# A nanobody against a TfoX/Sxy family protein

The target, a TfoX/Sxy family protein from the Terrabacteria group: MAYDELLAKRVQKTLAACGLEFIERKMFGGIAFMLNGNMCCGIIQDELVLRVGRETAREMIQDDHIRTMDFTGRPMHGFVMVEAEALMNNNSLFEWLEPAISFASSLPPK

The starting nanobody, numbered sequentially along its chain: QVKLEESGGGLVQAGGSLRLSCAASGRITDNYLVGWFRQTPGKERELVAAIGWGTDITHYADSVKGRFTISRDNAKSTVYLQMNSLKPEDTAVYYCAAYDARDWDQYWGPGTQVTVSS

Co-folded model of the target and the binder:
């Protein structure tokens, strides 16, 4: 399965512009961006995956284009998926990634 | 550590069927997906099908929907891919993969060749 490689390059450039060191990890149908051993964000097909923590995720899923990640058949609380339609609207990619960058930066390194 | 070993590959005529098996050893828990990728020379591996280890969730590539069926037998620690109505474009090396969603780790088997003759 492919993921949106142009979106992945946008994420890579955005993280690099923030001065972040990250590791890319390919996964089932997608790619994940790891900060200090902690998952920060990723892409499955054309959707953006964000690890934002439970409280922020609960707020974000009020948007019809955002849902709790359940790719394994279990809700992964603290993780959301953002539909491509929302990414095509007028928000910058950094604005989408900022909550995930903040959450991952708050975790101890692994 | 998870180890994966595929079997059941081979040569089959177009329109035929094959059943792939993936035997897993090591600890696989309910947060895992296990499934199949395939790769042709010069291309990256693409998802074919995946199944949740502790759930009934399944994922299929559009190109195989209706023709392939993924299933599991947790007692044997085995995942199966039933491939029906095979086409020459299904020719590839098929890799079993297991994905640990908690740690975002992925494990691969060595692969098994499937060749569909026209």
């Amino acid at each position: 399965m492919a993921y949106d490689e142009l979106l992945a390059k946008r994420v890579q450039k955005t993280l690099a512009a923030c001065g972040l060191e990250f590791i890319e990890r390919k996964m089932f149908g997608g790619i994940a961006f790891m900060l200090n051993g902690n998952m920060c964000c990723g892409i499955i097909q054309d959707e953006l995956v964000l690890r934002v923590g439970r409280e922020t995720a609960r707020e974000m899923i009020q948007d019809d284009h955002i849902r709790t990640m359940d790719f394994t058949g279990r809700p992964m609380h603290g993780f959301v998926m953002v539909e491509a339609e929302a990414l095509m609207n007028n928000n910058s990619l950094f604005e989408w990634l900022e909550p995930a960058i903040s959450f991952a930066s708050s975790l101890p390194p692994k | 550590q998870v180890k994966l070993e595929e079997s059941g590959g081979g040569l089959v005529q177009a329109g035929g069927s094959l059943r792939l098996s993936c035997a897993a050893s090591g600890r696989i828990t309910d947060n895992y997906l296990v499934g199949w990728f395939r790769q042709t020379p010069g291309k990256e591996r693409e998802l074919v099908a995946a199944i949740g280890w502790g759930t009934d969730i399944t994922h299929y590539a559009d190109s195989v929907k209706g023709r392939f069926t993924i299933s599991r037998d947790n007692a044997k620690s085995t995942v199966y891919l039933q491939m029906n109505s095979l086409k020459p474009e299904d020719t590839a090396v098929y890799y079993c993969a297991a994905y640990d969603a908690r740690d975002w780790d992925q494990y691969w088997g060595p692969g098994t060749q499937v060749t569909v003759s026209s």

The site combined hydrophobic strand residues, including target Met27 and Met39, with loops carrying Phe28 and the stretch from Met69 to Met76. Target Arg25, Lys26 and Arg74 added positive charge. All three of the nanobody's binding loops (CDR1, CDR2 and CDR3) touched this surface, as did part of its framework.

The structures and binding effects described here were model predictions, and experiments might show otherwise. Each step placed one mutation in the template, the best design up to that point.

## Around target Arg25 and Phe28

In step 1, binder Asp105, a CDR3 residue that formed a salt bridge with target Arg25, was changed to Val. As modeled, the mutation appeared to leave binding unaffected, and the template was retained. Valine made no steady contact with the target, suggesting that the ion pair had contributed little, as is common where water competes for charges.

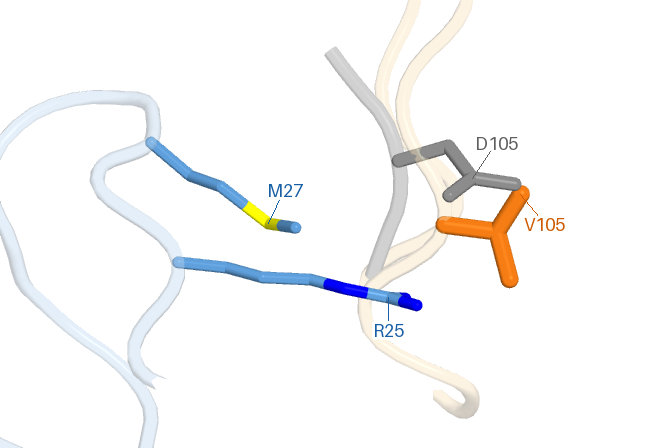
Asp105 to Val beside target Arg25 and Met27, with the old side chain gray, the new one orange and target residues blue. Only one of the repeated predictions is pictured each time, with dashes for its possible hydrogen bonds; a bond that most other predictions lack is treated as absent in the text.

Step 2 changed binder Val34, which only grazed target Phe28 from CDR1, to Pro. Under this mutation, predicted binding was worse, and it was dropped. The complex could no longer be modeled with confidence. Proline lacks a backbone NH and restricts the chain, so it may have distorted the support for neighboring contact residues.

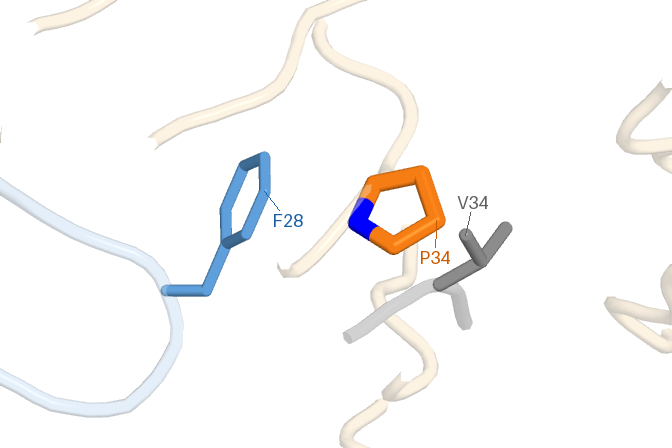
Val34 to Pro near target Phe28.

Step 3 took the next binder residue, Gly35, also in marginal contact with target Phe28, to Gln. With glutamine, the binder was predicted to hold the target less firmly, so glycine stayed. No reliable binding arrangement emerged. A polar side chain may have been hard to accommodate beside the target's ring.

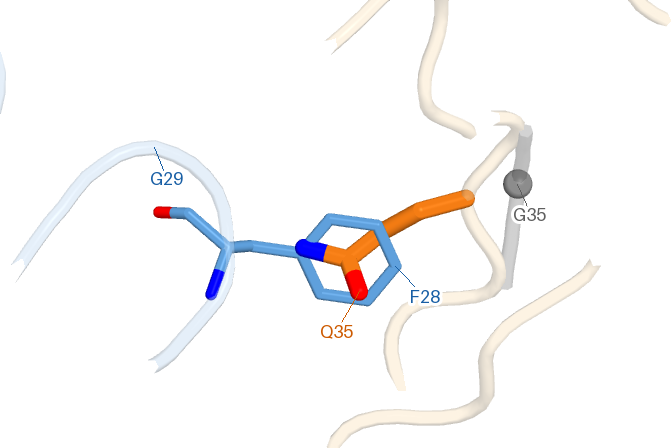
Gly35 to Gln, laid onto the earlier design's pose, with target Phe28 and Gly29.

Step 4 changed the same Gly35 to Tyr. The binder bearing tyrosine was expected to stick worse than the template and was set aside. Its placement was again uncertain. Both results suggested that this template had little room at position 35.

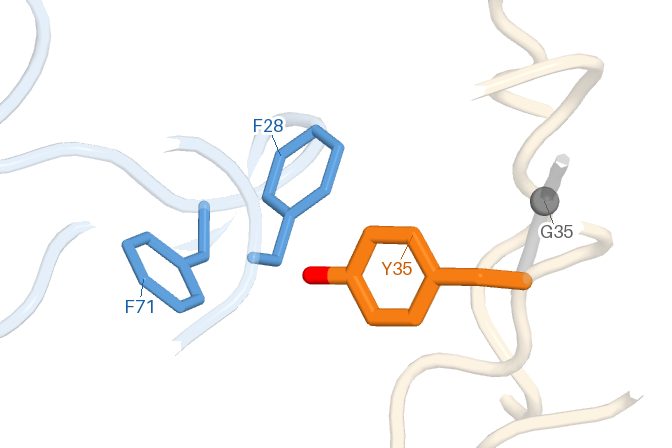
Gly35 to Tyr with target Phe28 and Phe71.

## Between target Phe28 and the Phe71 loop

In step 5, binder Ile57 of CDR2, which lay against target Thr72 and Gly73, was shortened to Val. In the model, binding appeared unchanged, and isoleucine was kept. Valine still reached Gly73 but not Thr72, so the extra methyl group had probably added little.

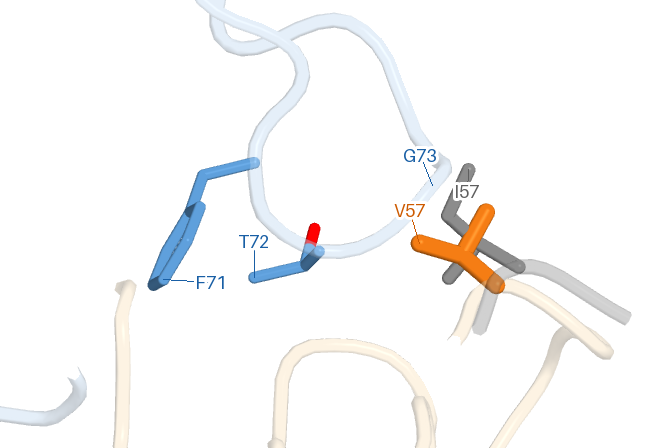
Ile57 to Val beside target Phe71, Thr72 and Gly73.

Step 6 changed binder Tyr99, which rested on target Met27 and Phe28 from CDR3, to Met. Under this mutation, predicted binding was better, and the variant became the template. Methionine kept both partners and reached target Phe71. Binder Trp104 gained contact with target Arg25 and Lys26 while leaving Met69, and binder His59 lost a hydrogen bond to the target's Phe71 backbone. A side chain without tyrosine's polar hydroxyl probably suited these hydrophobic surroundings better.

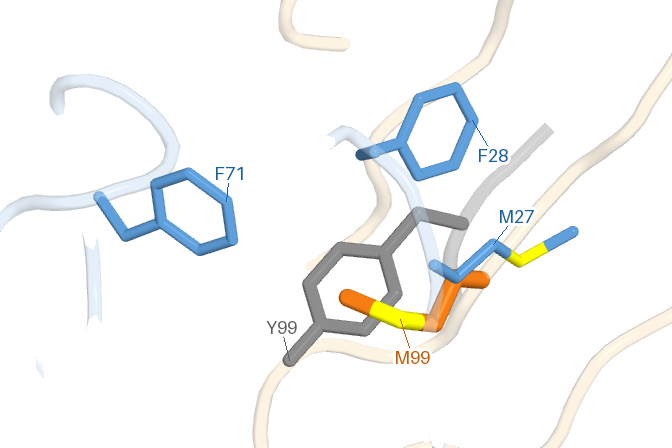
Tyr99 to Met among target Met27, Phe28 and Phe71.

In step 7, binder Tyr32, a CDR1 residue that just brushed target Thr72, became His. With histidine, the binder was predicted to hold the target just as firmly, and the template stood. The new ring was equally peripheral, which probably explained why the exchange mattered so little.

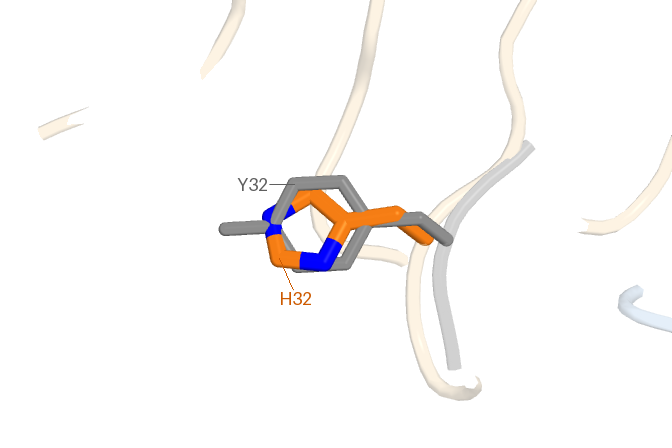
Tyr32 to His, with no target residue close enough to be drawn.

Step 8 changed binder Ala101, whose partner from CDR3 was target Met76, to Phe. The binder bearing phenylalanine was expected to stick better than the template and replaced it. The ring kept Met76 and added target Phe28, Ile44, Met69, Phe71 and Thr72, while binder Asn31 also met Met76. Phenylalanine apparently filled a hydrophobic hollow that alanine had left mostly empty, linking the target's two aromatic loops.

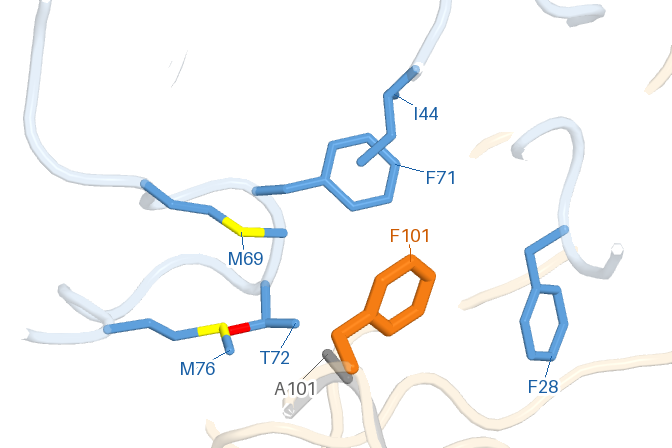
Ala101 to Phe among target Phe28, Ile44, Met69, Phe71, Thr72 and Met76.

## CDR1 and the neighboring edge of CDR3

Step 9 returned to Gly35 to Tyr, now in a binder carrying Met99 and Phe101, where glycine still only skimmed target Phe28. The modeled mutation appeared to leave binding unaffected and was not adopted. Tyrosine settled against Phe28, but binder Leu33 lost its contact there, so one interaction may simply have replaced another. The contrast with step 4 suggested that the CDR3 mutations had altered the room available.

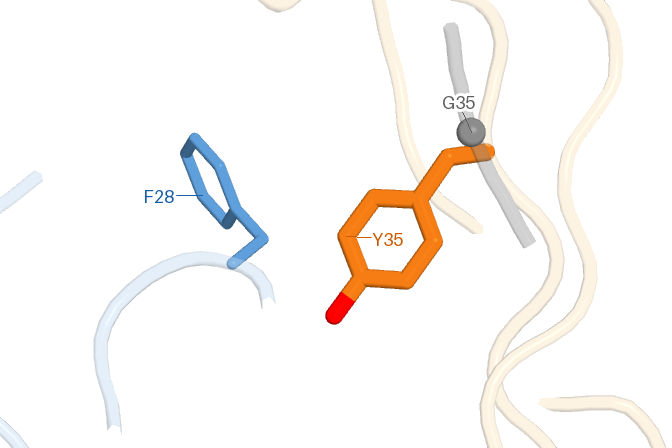
Gly35 to Tyr beside target Phe28.

Step 10 changed binder Tyr32, still at the fringe of target Thr72, to Arg. Under this mutation, predicted binding was far worse, and it was discarded. Arginine hardly touched Thr72 either, but binder Phe101 lost contact with target Phe28. Added positive charge may have been unwelcome near a basic site, although the local contacts did not explain so large an effect.

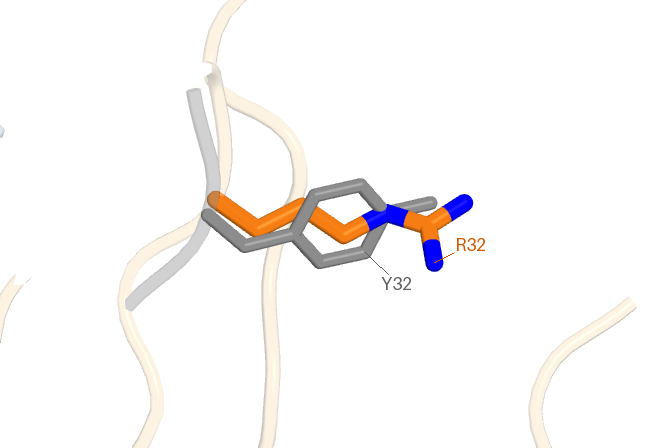
Tyr32 to Arg, with no target residue near enough to be shown.

Step 11 gave the same Tyr32 the opposite charge, changing it to Asp. With aspartate, the binder was predicted to hold the target about as firmly, so tyrosine remained. Aspartate had no lasting target contact, though binder Asn31 and Trp104 gained hydrogen bonds to target Thr72 and Arg25, respectively. Since His and Asp were both tolerated, arginine's penalty probably came from its own charge or length rather than from losing tyrosine.

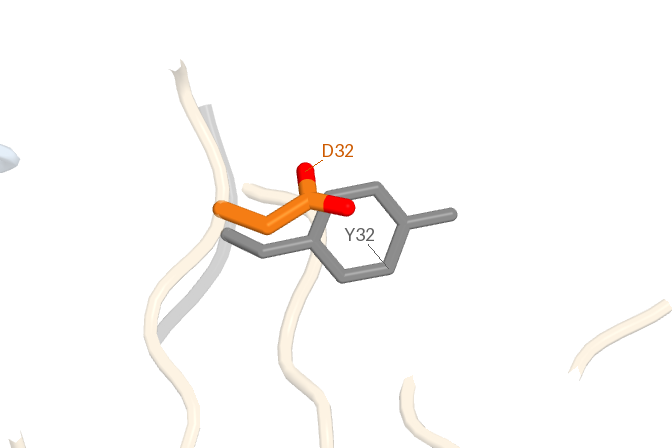
Tyr32 to Asp, with no target residue within drawing range.

In step 12, binder Arg102 of CDR3, which leaned on target Phe79 close to the like charge of target Arg51, became Pro. The binder bearing proline was expected to stick worse than the template, which was retained. The Phe79 contact survived and the charge clash vanished, but binder Asn31 left target Met76, and binder Leu47 and His59 left target Met1. Constraining the backbone next to Phe101 may have cost more than relieving the repulsion gained.

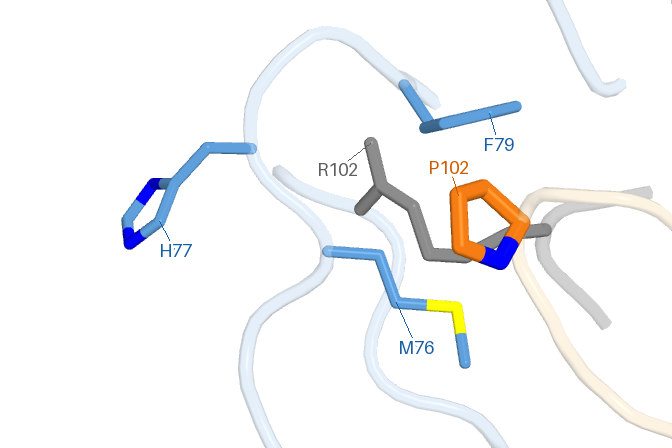
Arg102 to Pro near target Met76, His77 and Phe79.

## Target backbone edges and the Met27–Phe28 patch

Step 13 changed binder Ile57, by then touching only target Gly73, to Arg. As modeled, the mutation appeared to enhance binding, and it entered the template. Arginine lay along target Thr72 and Gly73 and hydrogen-bonded to the backbone of target Asp70. Its length and donor groups probably let it use a backbone oxygen that neither Ile nor Val could engage.

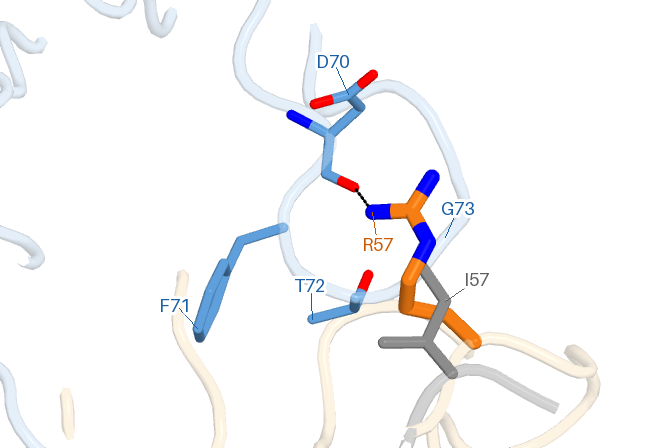
Ile57 to Arg along target Asp70, Phe71, Thr72 and Gly73.

Step 14 changed binder Met99, seated on target Met27 and Phe28, to Phe. Under this mutation, predicted binding was better, and it was carried forward. The ring kept those partners, while binder His59 gained target Phe28, binder Phe101 gained Met27, and binder Trp104 formed a hydrogen bond to the target's Arg25 backbone. Phenylalanine plausibly combined firm aromatic packing with the absence of a hydroxyl, consistent with methionine's earlier advantage over tyrosine.

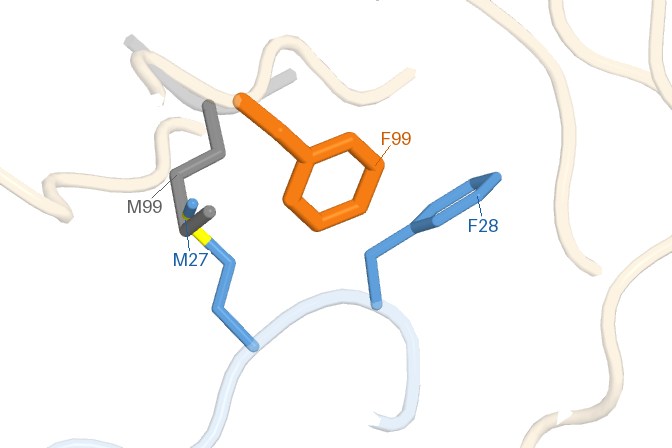
Met99 to Phe against target Met27 and Phe28.

In step 15, binder Ala50, a CDR2 residue in contact with target Phe28, was enlarged to Met. With methionine, the binder was predicted to hold the target less firmly, so alanine stayed. Methionine still touched Phe28, but binder Thr55 lost its hydrogen bond to the target's Thr72 backbone, and binder Arg57 and His59 lost packing on Thr72 and Phe71, respectively. The added bulk probably pushed CDR2 away from that loop.

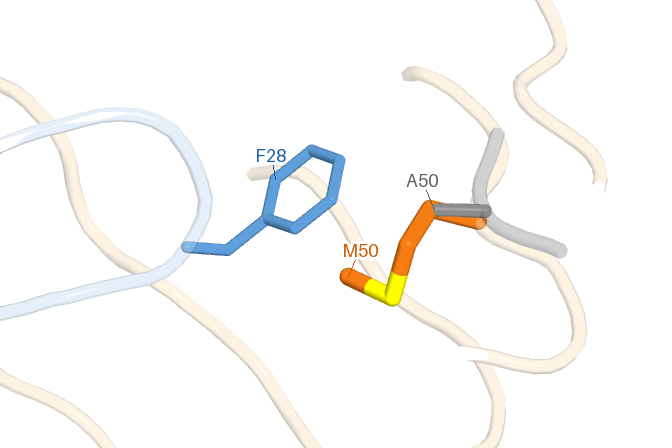
Ala50 to Met beside target Phe28.

Step 16 changed binder Gln106, which touched target Met27 from CDR3 and hydrogen-bonded to the target's Lys26 backbone, to Tyr. The binder bearing tyrosine was expected to stick far worse than the template and was not kept. The Met27 contact remained, but the Lys26 bond disappeared, as did hydrogen bonds from binder Asp103 to target Arg25 and from binder Arg57 to target Phe71. Binder His59 gained a bond to Phe71 without compensating. Glutamine's amide had probably helped hold CDR3 against the target strand in a way the bulkier ring could not.

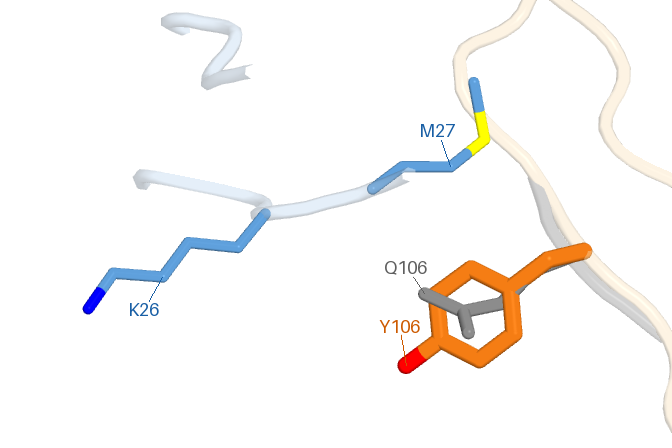
Gln106 to Tyr beside target Lys26 and Met27.

## The assembled interface

The best design came from step 14 and differed from the start by Ile57 to Arg, Tyr99 to Phe and Ala101 to Phe. It was predicted to bind far better than the starting nanobody, and its interface was modeled with confidence.

Its sequence was: QVKLEESGGGLVQAGGSLRLSCAASGRITDNYLVGWFRQTPGKERELVAAIGWGTDRTHYADSVKGRFTISRDNAKSTVYLQMNSLKPEDTAVYYCAAFDFRDWDQYWGPGTQVTVSS

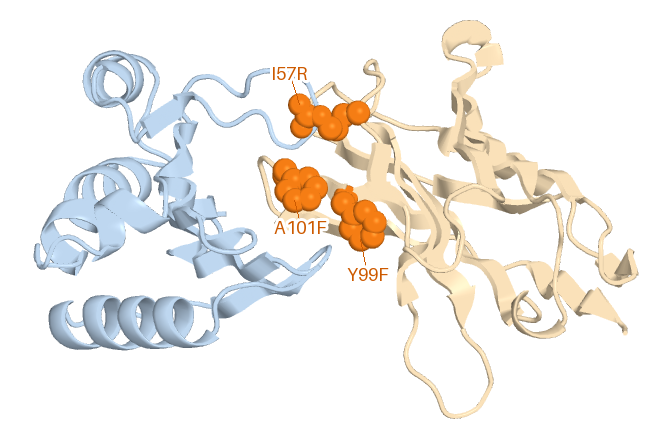
The whole final complex, with the target pale blue, the binder pale orange and side chains that differ from the start as orange spheres.

The predictions favored a hydrophobic center, with binder Phe99 on target Met27 and Phe28, and binder Phe101 filling the space among target Phe28, Ile44, Met69, Phe71 and Met76. Binder Trp104 and Leu33, never varied, extended this packing. Around the center, they favored side chains that hydrogen-bonded to target backbone: Arg57 at Asp70 and Phe71, and Gln106 at Lys26. The salt bridge from binder Asp105 appeared dispensable.

On the binder, the predictions argued against proline at 34 or 102, arginine at 32, methionine in place of the small Ala50, and tyrosine at 106. Enlarging Gly35 was at best neutral. Added bulk was favored where it appeared to fill vacant space or reach a new partner while preserving the surrounding hydrogen bonds.